Interviewer: The target is a ketoreductase (KR) domain-containing protein from Eurotiomycetidae: MGGTEDGRKSVLITGCSPGGIGNSLAREFHRNGLRVFATARDAKTIEDLASIGVETLSLTVDDEKSVRQCFEDIKGKLGEKGLDYLVNNA

The starting binder is a nanobody, numbered sequentially along its chain: EVQLVESGGGQVETGGSLRLSCQASGSTFSEYILAWFRQRPGKEREFVATISEKGRTTTYGSSVKGRFTISRDNAKSTVYLQMNSLKPEDTAVYYCYALGRFSQSWGQGTQVTVSS

Co-folded model of the target and the binder:
Amino acid sequence: MGGTEDGRKSVLITGCSPGGIGNSLAREFHRNGLRVFATARDAKTIEDLASIGVETLSLTVDDEKSVRQCFEDIKGKLGEKGLDYLVNNA
Amino acid sequence: EVQLVESGGGQVETGGSLRLSCQASGSTFSEYILAWFRQRPGKEREFVATISEKGRTTTYGSSVKGRFTISRDNAKSTVYLQMNSLKPEDTAVYYCYALGRFSQSWGQGTQVTVSS
Repeated sequence: MGGTEDGRKSVLITGCSPGGIGNSLAREFHRNGLRVFATARDAKTIEDLASIGVETLSLTVDDEKSVRQCFEDIKGKLGEKGLDYLVNNA
Repeated sequence: EVQLVESGGGQVETGGSLRLSCQASGSTFSEYILAWFRQRPGKEREFVATISEKGRTTTYGSSVKGRFTISRDNAKSTVYLQMNSLKPEDTAVYYCYALGRFSQSWGQGTQVTVSS
């Protein structure tokens, strides 16, 4: 075991509402051992992902304040590691 | 960015096997996470298999685990899906998917038809 608490690669996926491809990607990347941050305009619509342990956030991709807040939240969770992958699905 | 072209689809009888290939071009293949998805008639596109950049980690959808194997050959920029013990419910268009740091790509799809 080489890793400390969290050696997982991270991915942010926008547009993760149920029934869409972003939701499927979030679910399967989580199962593949990535640290997944899944977003939708309202995180309450993606509680299915939260229930299996995916980290969820609200994001309105064309609202600068929303984008800034979302990235600040993610930066706080990742610290100096930074984000490894971005899937811009929204 | 990478462009993906699937091949190897076709018609096969129940219990048979097929091997799908997906050839990548345009970018460094070894930096991409690769996956296969499929879309069955009247259904949403669903996950089939994924493989990490170096090929060390694989994950499968529950309906295909034990029957399908994903692999990659980074020297040939190719990802494969070996499909064994095929069933009629495996009939679908199969799509190759690649995730890079700041990009993603989908192939055009290849049809697999499993007859009873």

How does it sit?

Designer: Every structure and binding change here is a model's prediction, with nothing measured. The nanobody's framework residues F37, R45, F47 and W106 cover target helix residues I21, L25 and E28. CDR2 meets target R31 and N32, while CDR3 lies along the target strand from Y85 to V87.

Interviewer: What does T57→N + Y97→H do?

Designer: In CDR2, T57 grazes target N32; in CDR3, Y97 rests on target L25. Predicted affinity falls sharply, and the mutant has no reliable pose. A smaller, more polar ring may suit leucine poorly, though either mutation could be responsible.

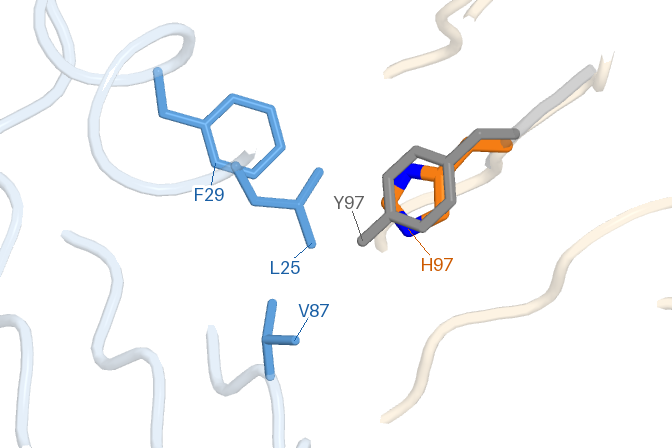
Y97→H near target L25, F29 and V87, with the old side chain gray, the new orange and target residues blue. Each close-up shows one of several predicted models, with close polar atoms joined by dashes; the text goes by what most predictions agree on, which may be fewer bonds.

Interviewer: And T50→N + E53→Q + T57→S, all in CDR2?

Designer: T50 lies against target N32, which T57 brushes. E53 forms a salt bridge with target K9 and a hydrogen bond with target Y85. The set is predicted to be very harmful, leaving the placement uncertain. Glutamine's lack of charge may contribute.

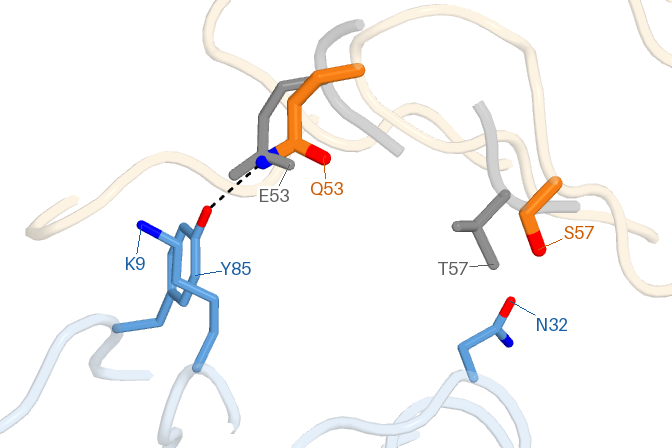
E53→Q and T57→S with target K9, N32 and Y85.

Interviewer: How about E31→S + T57→I + G100→K?

Designer: E31 in CDR1 and G100 in CDR3 skim target Y85, as T57 does target N32. The combination is predicted to be harmless, with no real gain. The replacements stay peripheral, probably explaining the tolerance, although binder F37 loses target I21.

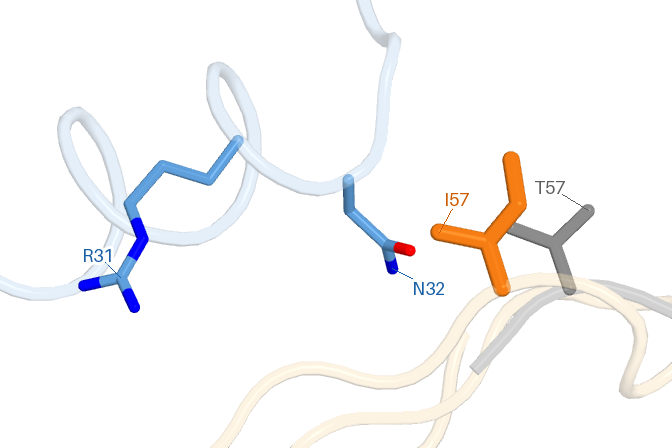
T57→I beside target R31 and N32.

Interviewer: What happens with Y97→R + G100→A?

Designer: Y97 covers target L25, and G100 hardly reaches target Y85. This is predicted to weaken binding greatly, and no dependable pose emerges. Burying a charge against leucine is a plausible cost.

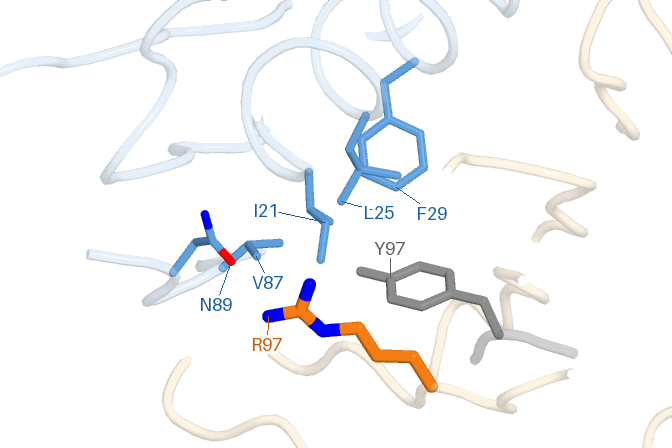
Y97→R among target I21, L25, F29, V87 and N89.

Interviewer: And T50→H + Y97→F?

Designer: The original residues contact target N32 and L25, respectively. Predicted affinity falls, with the pose in doubt. Phenylalanine keeps the ring, so the missing hydroxyl or histidine's extra bulk could be the cause.

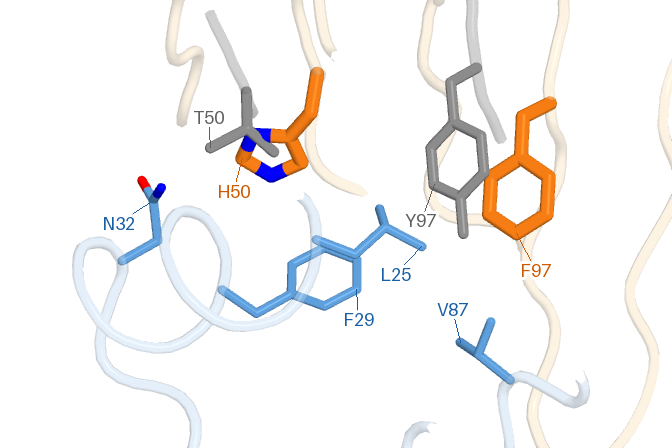
Y97→F and T50→H with target L25, F29, N32 and V87.

Interviewer: What about L99→F + R101→W in CDR3?

Designer: L99 nestles among target F29, Y85 and V87. R101 hydrogen-bonds to target D84's backbone and pairs backbone to backbone with target L86. The mutant is predicted to weaken binding severely and finds no convincing position. Two large rings may crowd the strand.

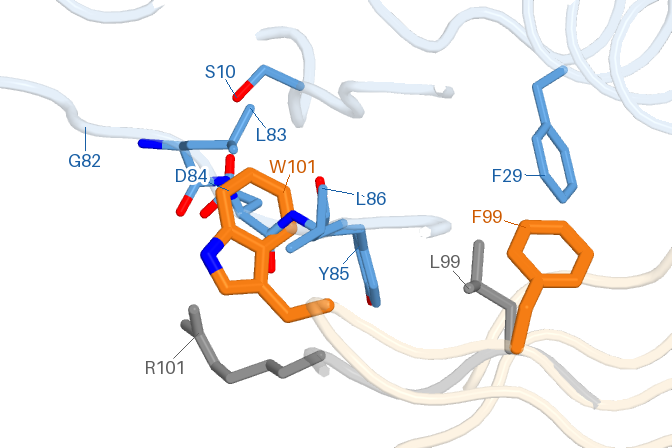
L99→F and R101→W, overlaid on the earlier pose, near target F29 and G82 through L86.

Interviewer: And E31→L + R101→K + S103→M?

Designer: E31 grazes target Y85, R101 bonds to target D84 and L86, and S103 in CDR3 brushes target L86. Together they are predicted to be harmful. Lysine may not reproduce arginine's hydrogen bonding, but the uncertain pose leaves that open.

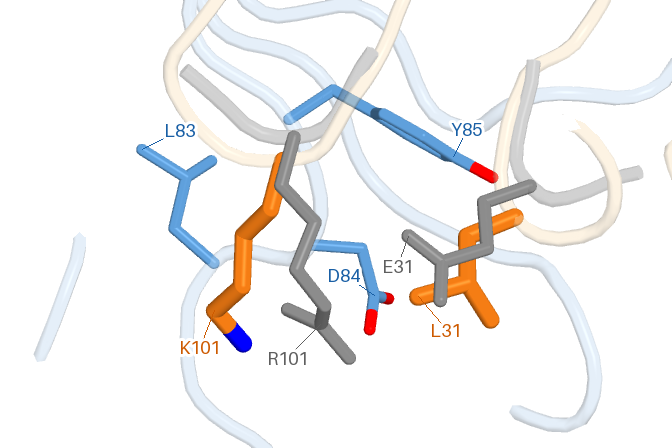
R101→K and E31→L near target L83, D84 and Y85.

Interviewer: What comes of E31→K + G100→F?

Designer: Both original residues sit at the fringe of target Y85. Predicted affinity rises substantially, making this the current lead. K31 has no lasting contact, and F100 only skims that tyrosine. Elsewhere, binder I33 gains target F29, T57 settles against target N32, and T59 hydrogen-bonds to target E28. The benefit therefore seems indirect, perhaps through better seating of the loops.

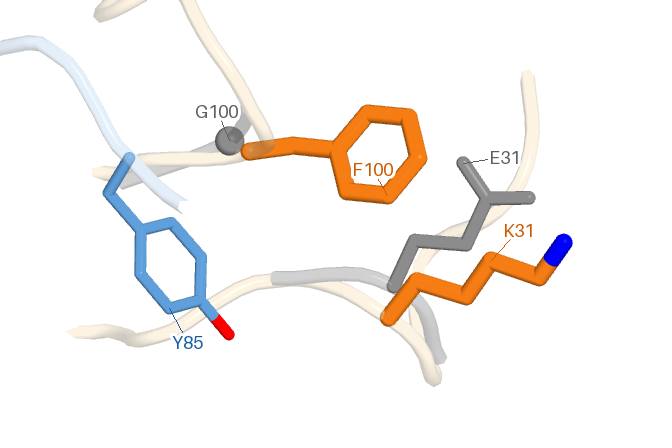
G100→F and E31→K beside target Y85.

Interviewer: From there, T57→S + L99→V + F102→Y?

Designer: T57 rests on target N32, L99 on target F29, Y85 and V87, and CDR3's F102 on target L83, Y85 and L86. This is predicted to strengthen binding, so all three carry forward. S57 hydrogen-bonds to target N32, V99 keeps target Y85 and V87, and Y102 hydrogen-bonds to target L83's backbone. Binder K31 adds a backbone hydrogen bond with target Y85. The hydroxyls plausibly help by satisfying polar groups, though no mutation is isolated.

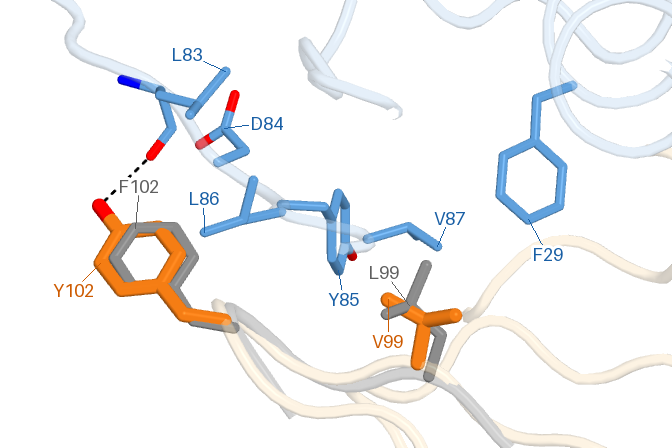
F102→Y and L99→V with target F29 and L83 through V87.

Interviewer: How does Y97→R + R101→K fare?

Designer: Y97 still meets target L25, while R101 now has only its backbone bond with target L86. Predicted affinity falls steeply, without a trustworthy pose. Lysine could keep that bond, so I suspect the charge beside the target's leucine.

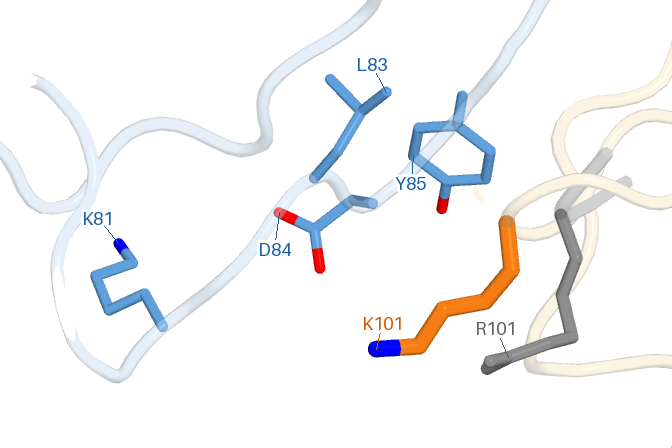
R101→K near target K81, L83, D84 and Y85.

Interviewer: And E53→D + T59→Y + Y102→F?

Designer: E53 engages target K9 and Y85. T59, in CDR2, hydrogen-bonds to target E28 and touches target R31 and N32. Y102 bonds to target L83 and lies over the strand. The trio is predicted to be highly harmful, with placement unresolved. A shorter acid, a bulky ring against the helix and a lost hydroxyl could each disrupt hydrogen bonds.

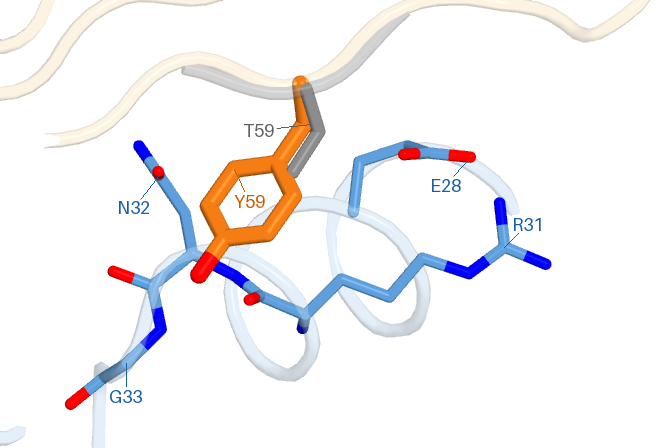
T59→Y, overlaid on the earlier pose, with target E28, R31, N32 and G33.

Interviewer: What about S52→T + F100→H + R101→G?

Designer: S52 in CDR2 brushes target N32, F100 skims target Y85, and R101 pairs with target L86's backbone. These are predicted to be helpful, and the mutant becomes the current lead. T52 sits against target N32, H100 has no persistent contact, and G101 keeps the backbone bond, which needs no side chain. Binder T50 and V99 gain target F29, suggesting a snugger fit.

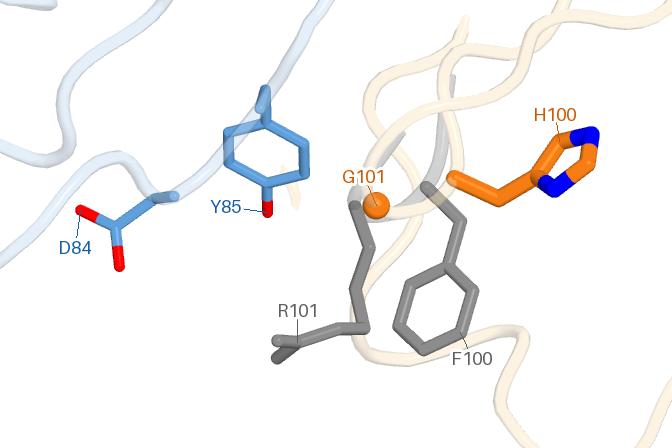
R101→G and F100→H near target D84 and Y85.

Interviewer: And K31→D + G101→R + Q104→K?

Designer: K31 and G101 make backbone hydrogen bonds with target Y85 and L86, and CDR3's Q104 bonds to target N88's backbone. Predicted affinity falls a long way, and the pose is unreliable. Earlier leads accommodate arginine at 101, so the other two mutations seem likelier causes.

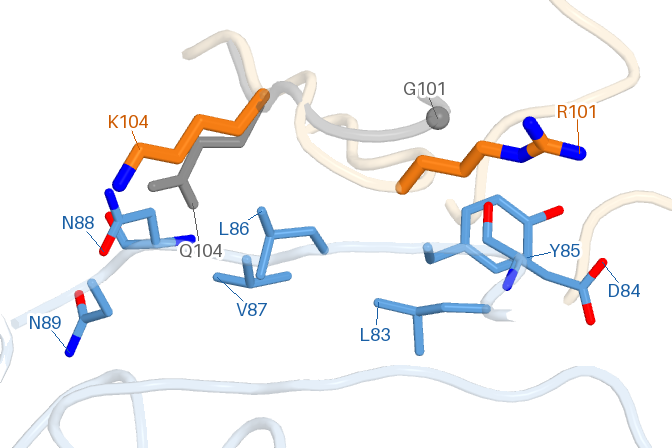
G101→R and Q104→K, overlaid on the earlier pose, along target L83 through N89.

Interviewer: What does K31→E + T52→S + V99→L give?

Designer: K31 bonds to target Y85, T52 touches target N32, and V99 meets target F29, Y85 and V87. Restoring these starting residues is predicted to weaken binding. E31 and L99 keep the same partners, while S52 loosens from target N32. Binder E53 even regains its bonds to target K9 and Y85, so the contacts explain the decline only partly.

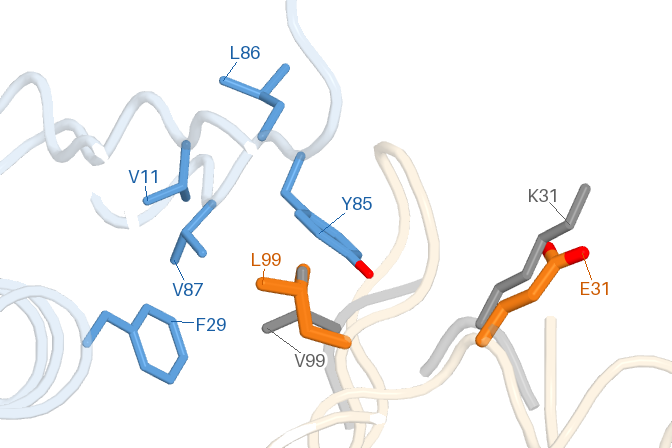
V99→L and K31→E with target V11, F29, Y85, L86 and V87.

Interviewer: And S57→F + Y97→H?

Designer: S57 nestles against target N32 with a hydrogen bond, and Y97 covers target L25. The pair is predicted to be strongly harmful, with no credible pose. Phenylalanine lacks serine's hydroxyl, and histidine may again cover the leucine poorly.

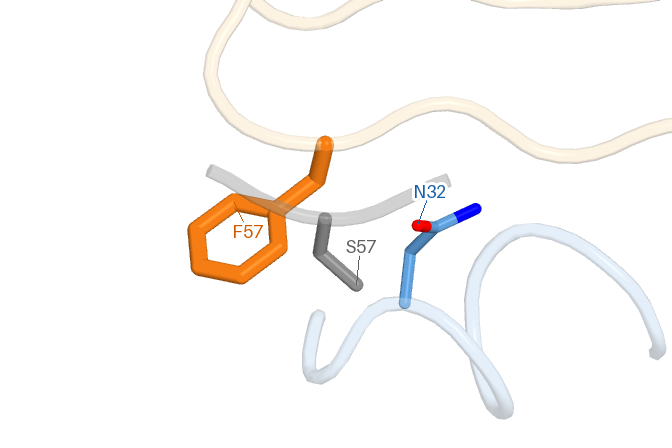
S57→F beside target N32.

Interviewer: How about I51→T + Y102→G?

Designer: I51 in CDR2 scarcely touches target N32. Y102 spans target L83 through L86 and hydrogen-bonds to that L83's backbone. Predicted affinity falls heavily, and the arrangement is uncertain. Removing such a broad contact is the likely cost, though threonine could also unsettle the nanobody's core.

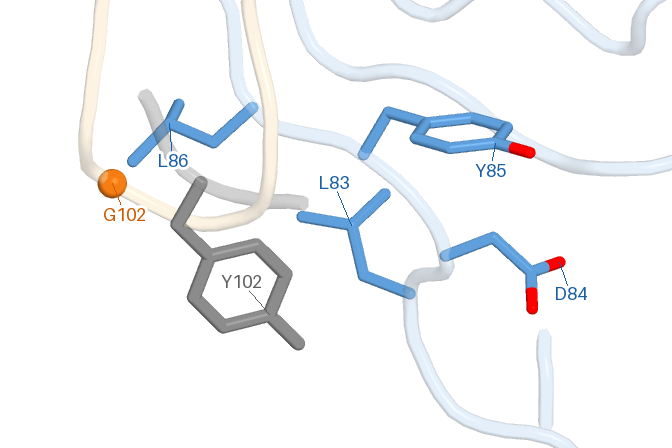
Y102→G with target L83, D84, Y85 and L86.

Interviewer: Which design comes out best?

Designer: The one carrying E31→K + S52→T + T57→S + L99→V + G100→H + R101→G + F102→Y. Its interface is confidently modelled, and its predicted affinity is far above the start's: EVQLVESGGGQVETGGSLRLSCQASGSTFSKYILAWFRQRPGKEREFVATITEKGRSTTYGSSVKGRFTISRDNAKSTVYLQMNSLKPEDTAVYYCYAVHGYSQSWGQGTQVTVSS

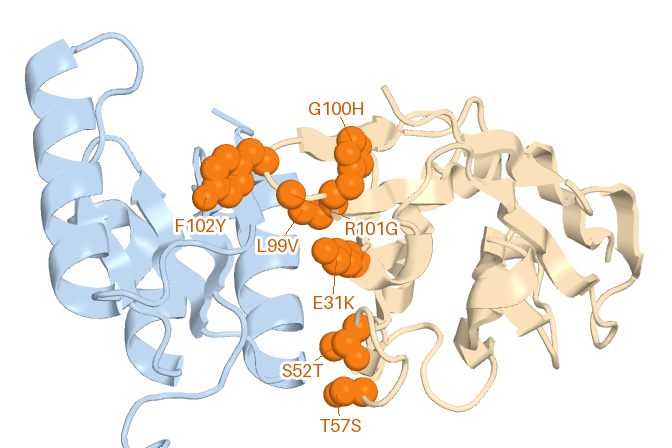
The whole final complex, target pale blue and binder pale orange, with side chains that differ from the start as orange spheres.

Interviewer: What does this target want from a binder?

Designer: The predictions favor covering its hydrophobic I21, L25, F29 and V87, using binder I33, F37, Y97, V99 and W106. Around target E28, R31 and N32, they favor small hydroxyl-bearing residues: binder T50, T52, S57 and T59. Along the target strand, they favor backbone pairing at binder 101, where glycine suffices, a tyrosine at 102 for both packing and hydrogen bonding, and Q104 reaching target N88. Binder 31 and 100 tolerate varied side chains, and the salt bridge to target K9 appears dispensable.

They disfavor replacing binder Y97, stripping the ring from 102, and putting rings at 50, 57, 59 or 99. Those mutations all come in combinations, so each warning is an inference.